# Fitting a nanobody to a bacterial YdhG-like protein

The surface covered by this nanobody was a patch of β-strands, bordered by loops and a little helix, on a bacterial YdhG-like domain-containing protein. The strands carried both hydrophobic and polar side chains, while the loops supplied tryptophans, histidines and charges of both signs.

Target sequence: MSKLSEAEQVAAYIAALDHPLKPQVETLRTIIKSAGPLSERIKWNAPSYYYKEDFVTFNLHDKKAIRLIFHHPSIVAVKSDILEGDWKDRRIVYIKNAEEASSKKAELERIIKDWLQIVGG

Starting nanobody (VHH): EVQLVESGGRLVRTGGSLRLSCAASGDTDALYYMGWFRQAPGKEREVVAEIRWSSNVTWHADFVKGRFTISRDNAKNTVYLQMNSLKPEDTAVYYCAAADWFFLDDEYQHWGQGTQVTVSS

A model of the two together, with the target as the first chain:
Amino acid sequence: MSKLSEAEQVAAYIAALDHPLKPQVETLRTIIKSAGPLSERIKWNAPSYYYKEDFVTFNLHDKKAIRLIFHHPSIVAVKSDILEGDWKDRRIVYIKNAEEASSKKAELERIIKDWLQIVGG
Amino acid sequence: EVQLVESGGRLVRTGGSLRLSCAASGDTDALYYMGWFRQAPGKEREVVAEIRWSSNVTWHADFVKGRFTISRDNAKNTVYLQMNSLKPEDTAVYYCAAADWFFLDDEYQHWGQGTQVTVSS
Repeated sequence: MSKLSEAEQVAAYIAALDHPLKPQVETLRTIIKSAGPLSERIKWNAPSYYYKEDFVTFNLHDKKAIRLIFHHPSIVAVKSDILEGDWKDRRIVYIKNAEEASSKKAELERIIKDWLQIVGG
Repeated sequence: EVQLVESGGRLVRTGGSLRLSCAASGDTDALYYMGWFRQAPGKEREVVAEIRWSSNVTWHADFVKGRFTISRDNAKNTVYLQMNSLKPEDTAVYYCAAADWFFLDDEYQHWGQGTQVTVSS
């Protein structure tokens, strides 16, 4: 019929997702979309978020934790206790359950807002 | 499937230069990082340099910083390692490796066959 928009493709991907933490994927999608003017698409076989450039993408391979991969190189300039790793160009936020999705919400929103200011947002 | 083919390894004198090439073919749109690794006899394999596939963000190990440079040619799907000021301790089999999105925790799943670099005094 008609071609799906990028947002419709993300919705279809999540609707078909077979993951124990699917409700948390839905929660995180809402948090990310509400935090700023990020666009969403399917890239690297997962929901991926960008503003001019790619910024954060779900990694759903681990059935016990959702990994939010913050892979824009400027992420290293964003300071936060929930951004894990010491790589030169990426950080990971782990979400293991509903409680973490809730408790990390405000800090996720702050990370996104801080990054958007760095890239001139 | 991704295939990686290294070339360029040979015998060179101390202080000499060499350029290694790694041609990637197949399902390259799934790749996120490429890197060069090396393994000397009796030692563990170690990372030499990495480059983000979709951009030119690079990283180099301290032991080669200022001497080796990783780069990429988008048109040829090829990654290079320019090796300058070579020392006998650089003698090793050099491997090209690639990581797709699903293995961002420093795990590489695609490996070339290796190319021997020998640095004589």

All structures and binding outcomes here were predicted by computation, and none was measured. Numbering runs sequentially along each chain, not by an antibody scheme, and residues belong to the nanobody unless marked as the target's. Each variant was built on the incumbent, the best design up to that point. The first incumbent was the starting nanobody, which could not be placed reliably on the target.

## 1. Y32N, W101Y, F102S

Swapping Y32N in CDR1 together with W101Y and F102S in CDR3 was predicted to weaken binding. The swaps removed two aromatic side chains and shrank another. Neither design had a dependable pose, so contacts could not explain the difference.

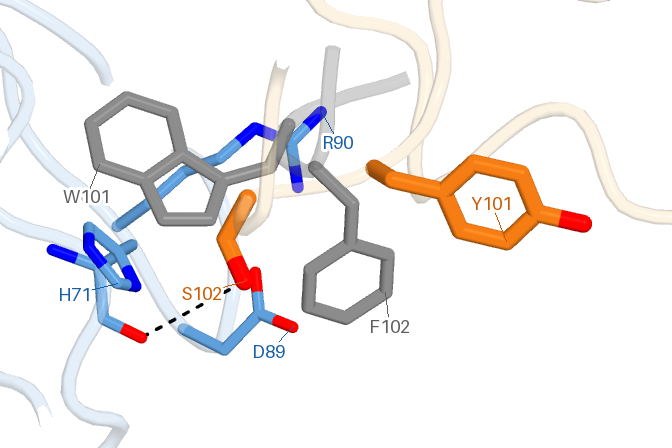
W101Y and F102S near target H71, D89 and R90, with the old binder laid onto the new pose, old side chains in gray, new ones in orange and target residues in blue. Only one of the repeated predictions is pictured each time, with dashes for its possible hydrogen bonds; a bond that most other predictions lack is treated as absent in the text.

## 2. Y32F, W101F, D105E

With Y32F in CDR1 and W101F and D105E in CDR3, predicted affinity was higher, and this variant became the incumbent. A defined pose emerged. F32 rested against target W44 and H71, and F101 met the same rings along with target strand residues T57 and I69. E105 only grazed target W87 and R90. Phenylalanine has no polar group to satisfy on burial, which may have suited this patch, although no swap was tested alone.

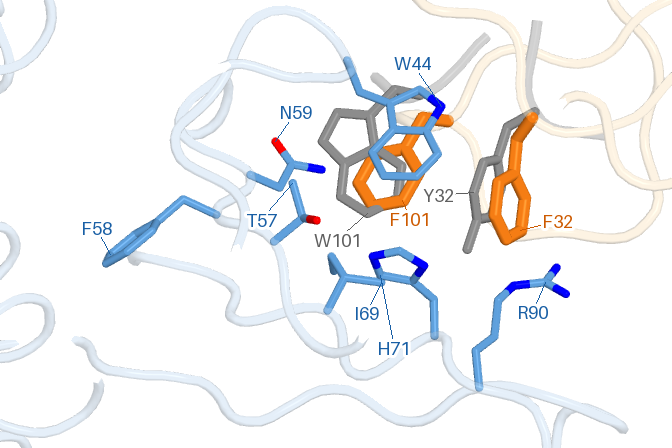
W101F and Y32F among target W44, T57, I69 and H71.

## 3. D29S, V57Y

D29S in CDR1 and V57Y in CDR2 were predicted to boost binding, and both were kept. Position 29 stayed at the fringe of target W44 and N45. V57 had made no lasting contact, whereas Y57 reached target P73, a plausible gain because aromatic faces sit well against proline. Meanwhile, R52 lost its packing against target P73, and L104 against target I69 and I92.

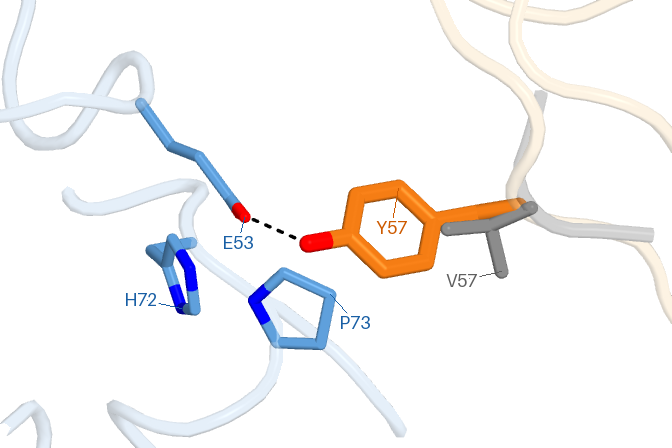
V57Y beside target E53, H72 and P73.

## 4. S29N, S54G, E105D

The combination of S29N, S54G in CDR2 and E105D was predicted to be strongly deleterious, and the incumbent stood. The variant had no trustworthy pose. Both serines had been marginal to the interface, but E105 had formed a salt bridge with target R67 and lain against target W87. Aspartate keeps the charge but is one methylene shorter, and perhaps fell short of these partners.

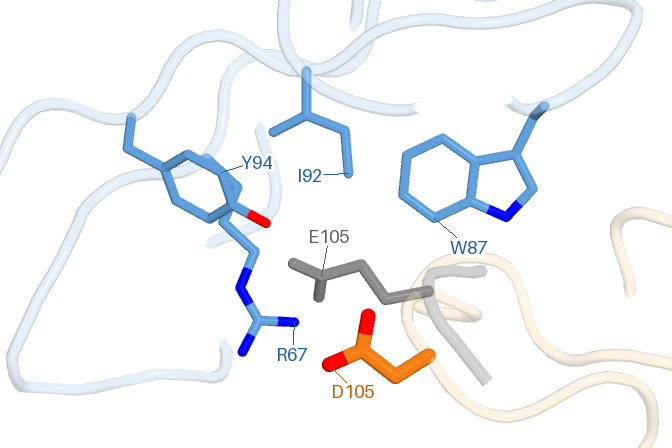
E105D with target R67, W87, I92 and Y94.

## 5. Y33G, F101W, L104Q

Predicted affinity was much lower after Y33G in CDR1, F101W and L104Q in CDR3, and the pose became uncertain. Y33 had hydrogen-bonded to target D89, F101 had occupied the patch around target I69, and L104 had held target R90 through packing and a backbone hydrogen bond. Removing a ring, enlarging another or making the leucine site polar could each have contributed.

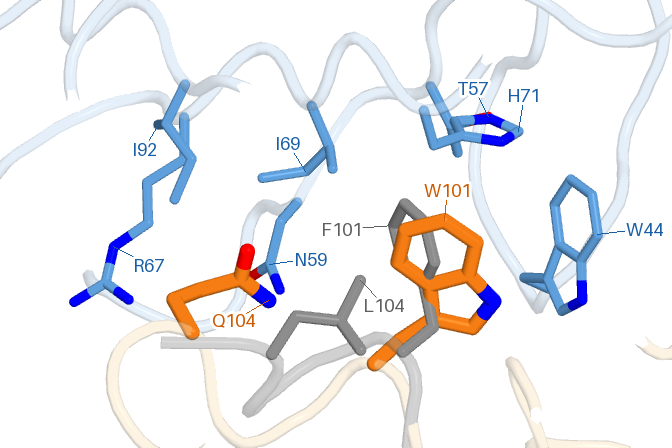
F101W and L104Q with target W44, T57, R67, I69, H71 and I92.

## 6. F32Y, S54E, E105D

Together, F32Y, S54E and E105D were predicted to diminish binding. Y32 kept the ring contacts and added a hydrogen bond to target H71, and E54 gained a salt bridge with target K43. However, D105 let go of target R67 and W87, and L31 lost its backbone hydrogen bond to target W44. The losses apparently outweighed the new polar contacts, even with L104 back against target I92.

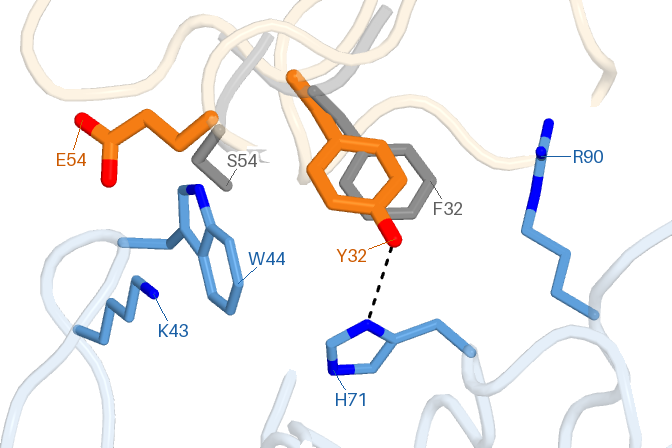
F32Y and S54E near target K43, W44, H71 and R90.

## 7. A30N, N56R, F102L

A30N, N56R and F102L, one in each CDR, were predicted to be beneficial and were carried forward. Where alanine had only brushed the target, N30 hydrogen-bonded to target N45, a pairing that suits amides because they both donate and accept. L102 gave up the phenylalanine's packing against target W44, N45, N59 and H61 but kept the backbone hydrogen bond to target N59, so the ring seemed dispensable. Position 56 had no stable contact before or after.

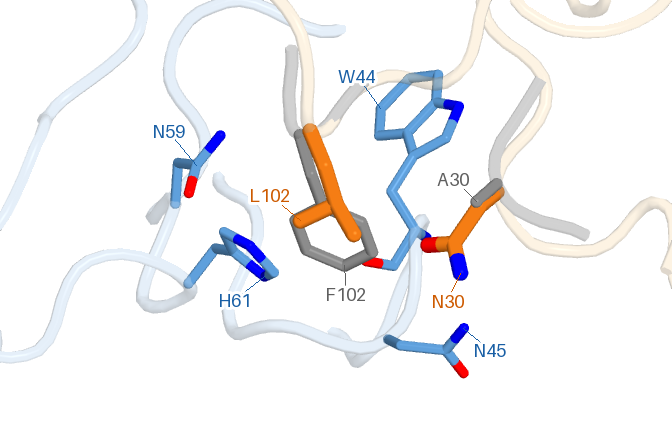
F102L and A30N alongside target W44, N45, N59 and H61.

## 8. N30I, F32L

N30I with F32L was predicted to weaken binding greatly, and no reliable placement was found. Isoleucine could not reproduce the side-chain hydrogen bond to target N45, and leucine lacked the flat ring that had met target W44, H71 and R90. Either loss might have been responsible.

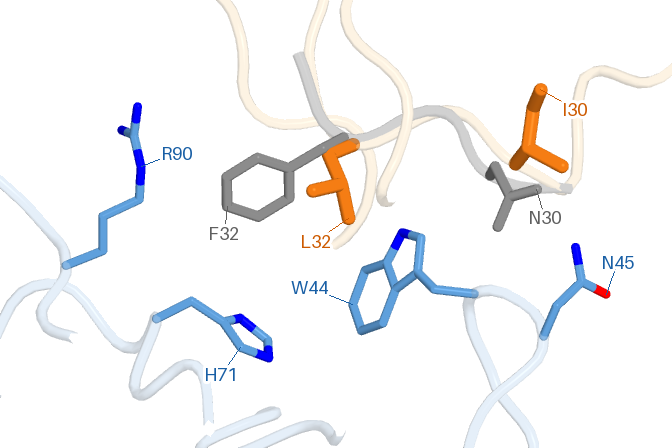
F32L and N30I near target W44, N45, H71 and R90, with the variant laid onto the earlier design's pose.

## 9. N30L, F32Y, L102S

For N30L, F32Y and L102S, predicted affinity was far lower, and the binding geometry was unresolved. The swaps removed the amide that had bonded to target N45, added a hydroxyl to the ring beside target H71, and shrank the residue whose backbone had bonded to target N59. Their effects could not be separated.

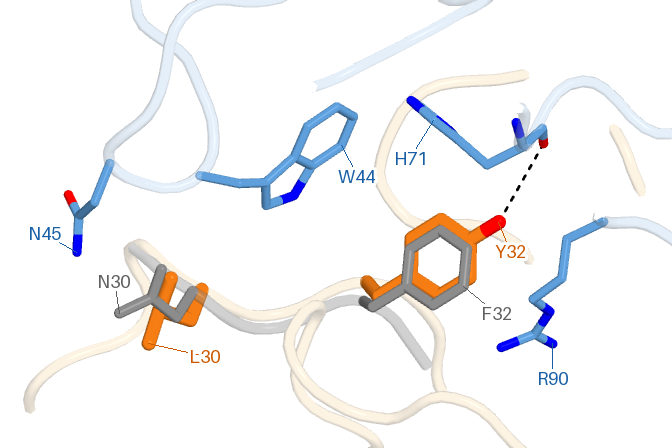
F32Y and N30L with target W44, N45, H71 and R90.

## 10. Y33S, A99E

Y33S and the CDR3 swap A99E were predicted to strengthen binding, giving a new incumbent. S33 abandoned the tyrosine's hydrogen bond and packing with target D89. E99 formed a salt bridge with target R90 where alanine had made no steady contact, and F101 gained contact with target N59. The new charge pair plausibly more than repaid the loss of the tyrosine.

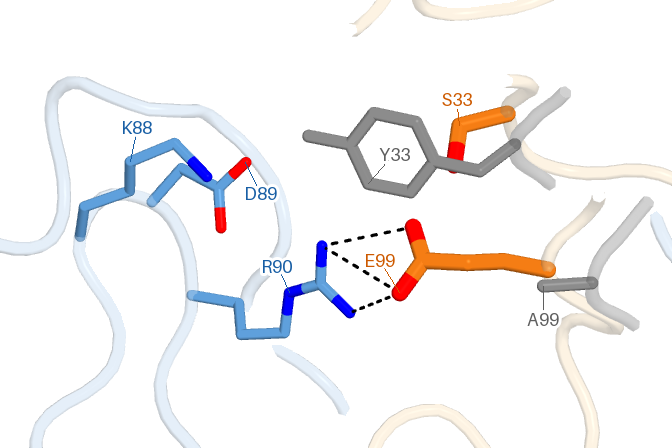
Y33S and A99E beside target K88, D89 and R90.

## 11. E50N, E99Y

Pairing E50N in CDR2 with E99Y was predicted to be very harmful. N50 lost the salt bridge with target K88, and Y99 replaced the salt bridge to target R90 with a hydrogen bond. Packing of R52 against target P73 and of F101 against target N59 also disappeared. The basic residues of this target loop appeared to prefer negative partners to neutral polar ones.

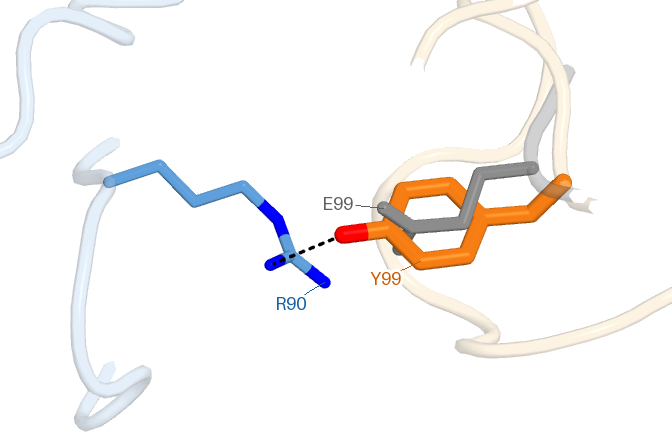
E99Y next to target R90.

## 12. E50W, S54Q, F101H

The variant carrying E50W, S54Q and F101H had lower predicted affinity, and its pose shifted. W50 leaned on target D89 instead of pairing with target K88, while Q54 remained peripheral. H101 hydrogen-bonded to target N45 but left the patch around target I69, perhaps because its polar ring fitted there less well. N30 gained contacts with target W44, but S29, L31 and Y57 lost hydrogen bonds to target N45, W44 and H72, respectively.

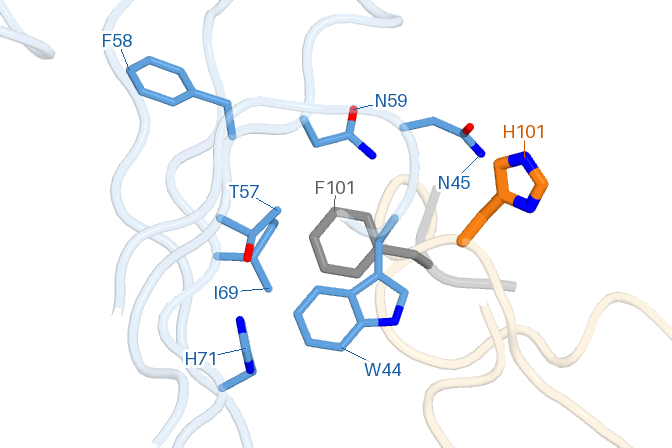
F101H among target W44, N45, T57, N59, I69 and H71.

## 13. F32N, S54Q

F32N plus S54Q was predicted to diminish binding sharply, leaving no credible pose. S54 had only skimmed the target, whereas F32 had been seated against target W44 and H71. Loss of that ring was therefore the likelier cause, though it was not isolated.

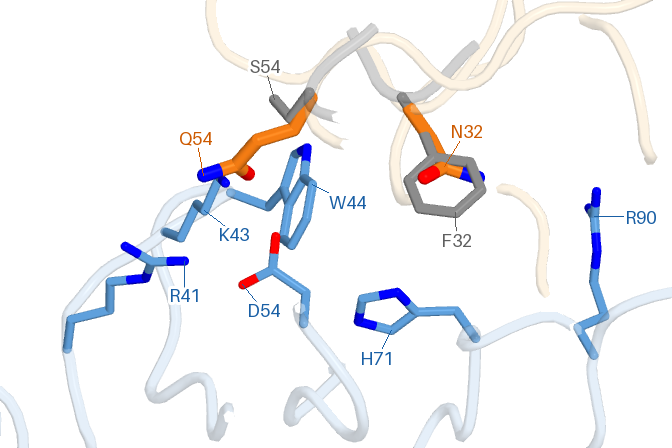
F32N and S54Q near target K43, W44, D54 and H71, with the variant superposed on the earlier design's pose.

## 14. L102Y, L104R, E105Q

The CDR3 swaps L102Y, L104R and E105Q were predicted to be highly deleterious. Y102 still touched target H61 and bonded to target N45, but lost the backbone hydrogen bond to target N59. R104 lost its backbone bond and close packing with target R90, possibly through repulsion between the arginines. Neutral Q105 kept neither the salt bridge to target R67 nor the packing against target W87 and I92. Hydrogen bonds from S29 to target N45 and from Y57 to target E53 went too.

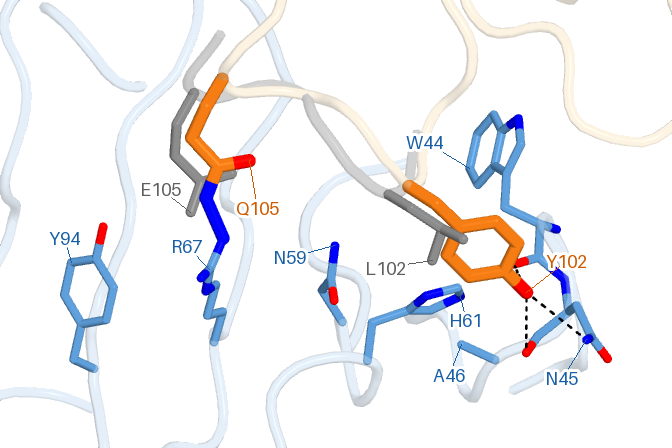
E105Q and L102Y with target N45, N59, H61 and R67.

## 15. F32Y, S54D

With F32Y and S54D, predicted affinity was much lower. Y32 stayed against target W44 and H71 and added hydrogen bonds to the latter. The binder's D54 formed a salt bridge with target K43 but also approached the like charge of target D54. Elsewhere, S29 lost its bond to target N45 and F101 its contact with target N59. These mixed changes did not readily explain so large a drop.

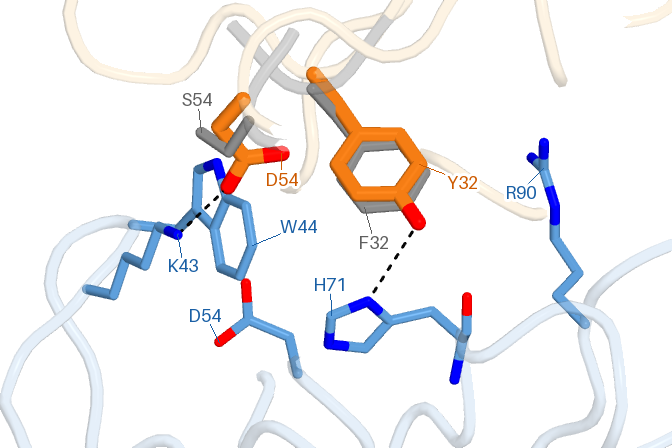
F32Y and S54D near target K43, W44, D54 and H71.

## 16. M34V, S54D, S55G

M34V in CDR1, with S54D and S55G in CDR2, was predicted to be helpful, and all three were kept. Positions 34 and 55 had no persistent target contact before or after, and the binder's D54 sat near target D54. The gain may have been indirect, with glycine letting CDR2 settle differently: R56 now lay against target E53, and W59 against target P73 and D89.

The S29 and F101 contacts lost in variant 15 were lost here too. Since both variants carried S54D, F32Y was the likelier liability there, unless the other swaps here compensated.

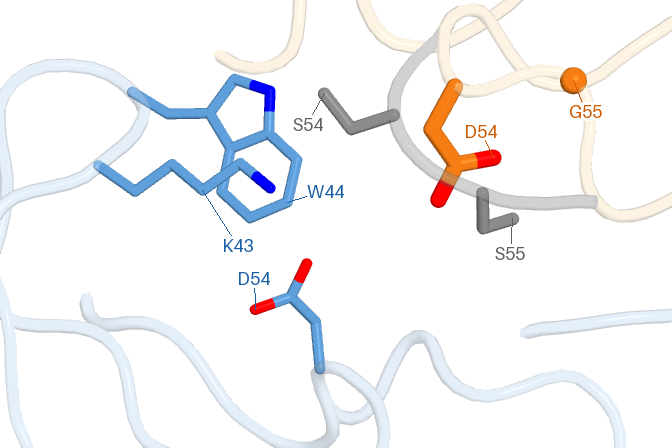
S54D and S55G beside target K43, W44 and D54.

## The final design

Variant 16 was the best overall, with a confidently modelled interface and much higher predicted affinity than the start. It accumulated D29S, A30N, Y32F, Y33S, M34V, S54D, S55G, N56R, V57Y, A99E, W101F, F102L and D105E.

Final sequence: EVQLVESGGRLVRTGGSLRLSCAASGDTSNLFSVGWFRQAPGKEREVVAEIRWDGRYTWHADFVKGRFTISRDNAKNTVYLQMNSLKPEDTAVYYCAAEDFLFLEDEYQHWGQGTQVTVSS

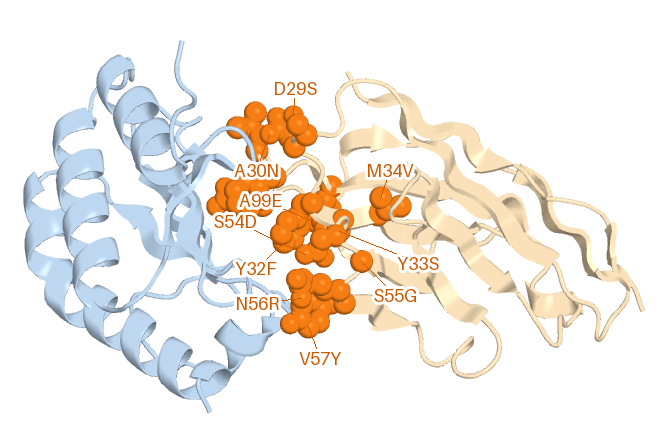
The whole final complex, with the target in pale blue, the binder in pale orange and side chains that differ from the start as orange spheres.

## What this target wants from a binder

Because swaps always came in groups, preferences at single positions remained inferences. The predictions favored phenylalanine at binder positions 32 and 101, together covering target W44, T57, I69 and H71. They also favored glutamates at 50, 99 and 105, paired with target K88, R90 and R67, with length apparently mattering as well as charge at 105.

Supporting these were an amide at 30 for target N45, an arginine at 52 for target D89, and aromatic rings at 57 and 59 against target P73. Leucines at 31, 102 and 104 made backbone hydrogen bonds to target W44, N59 and R90.

The predictions disfavored variants that added a hydroxyl or removed the ring at 32, put a larger or more polar ring at 101, neutralized the glutamates or shortened E105. Bulky hydrophobic residues at 30 and polar ones at 102 or 104 also appeared only in losing variants. An extra hydrogen bond to target H71 or a salt bridge to target K43 did not raise predicted affinity when established contacts were lost alongside it.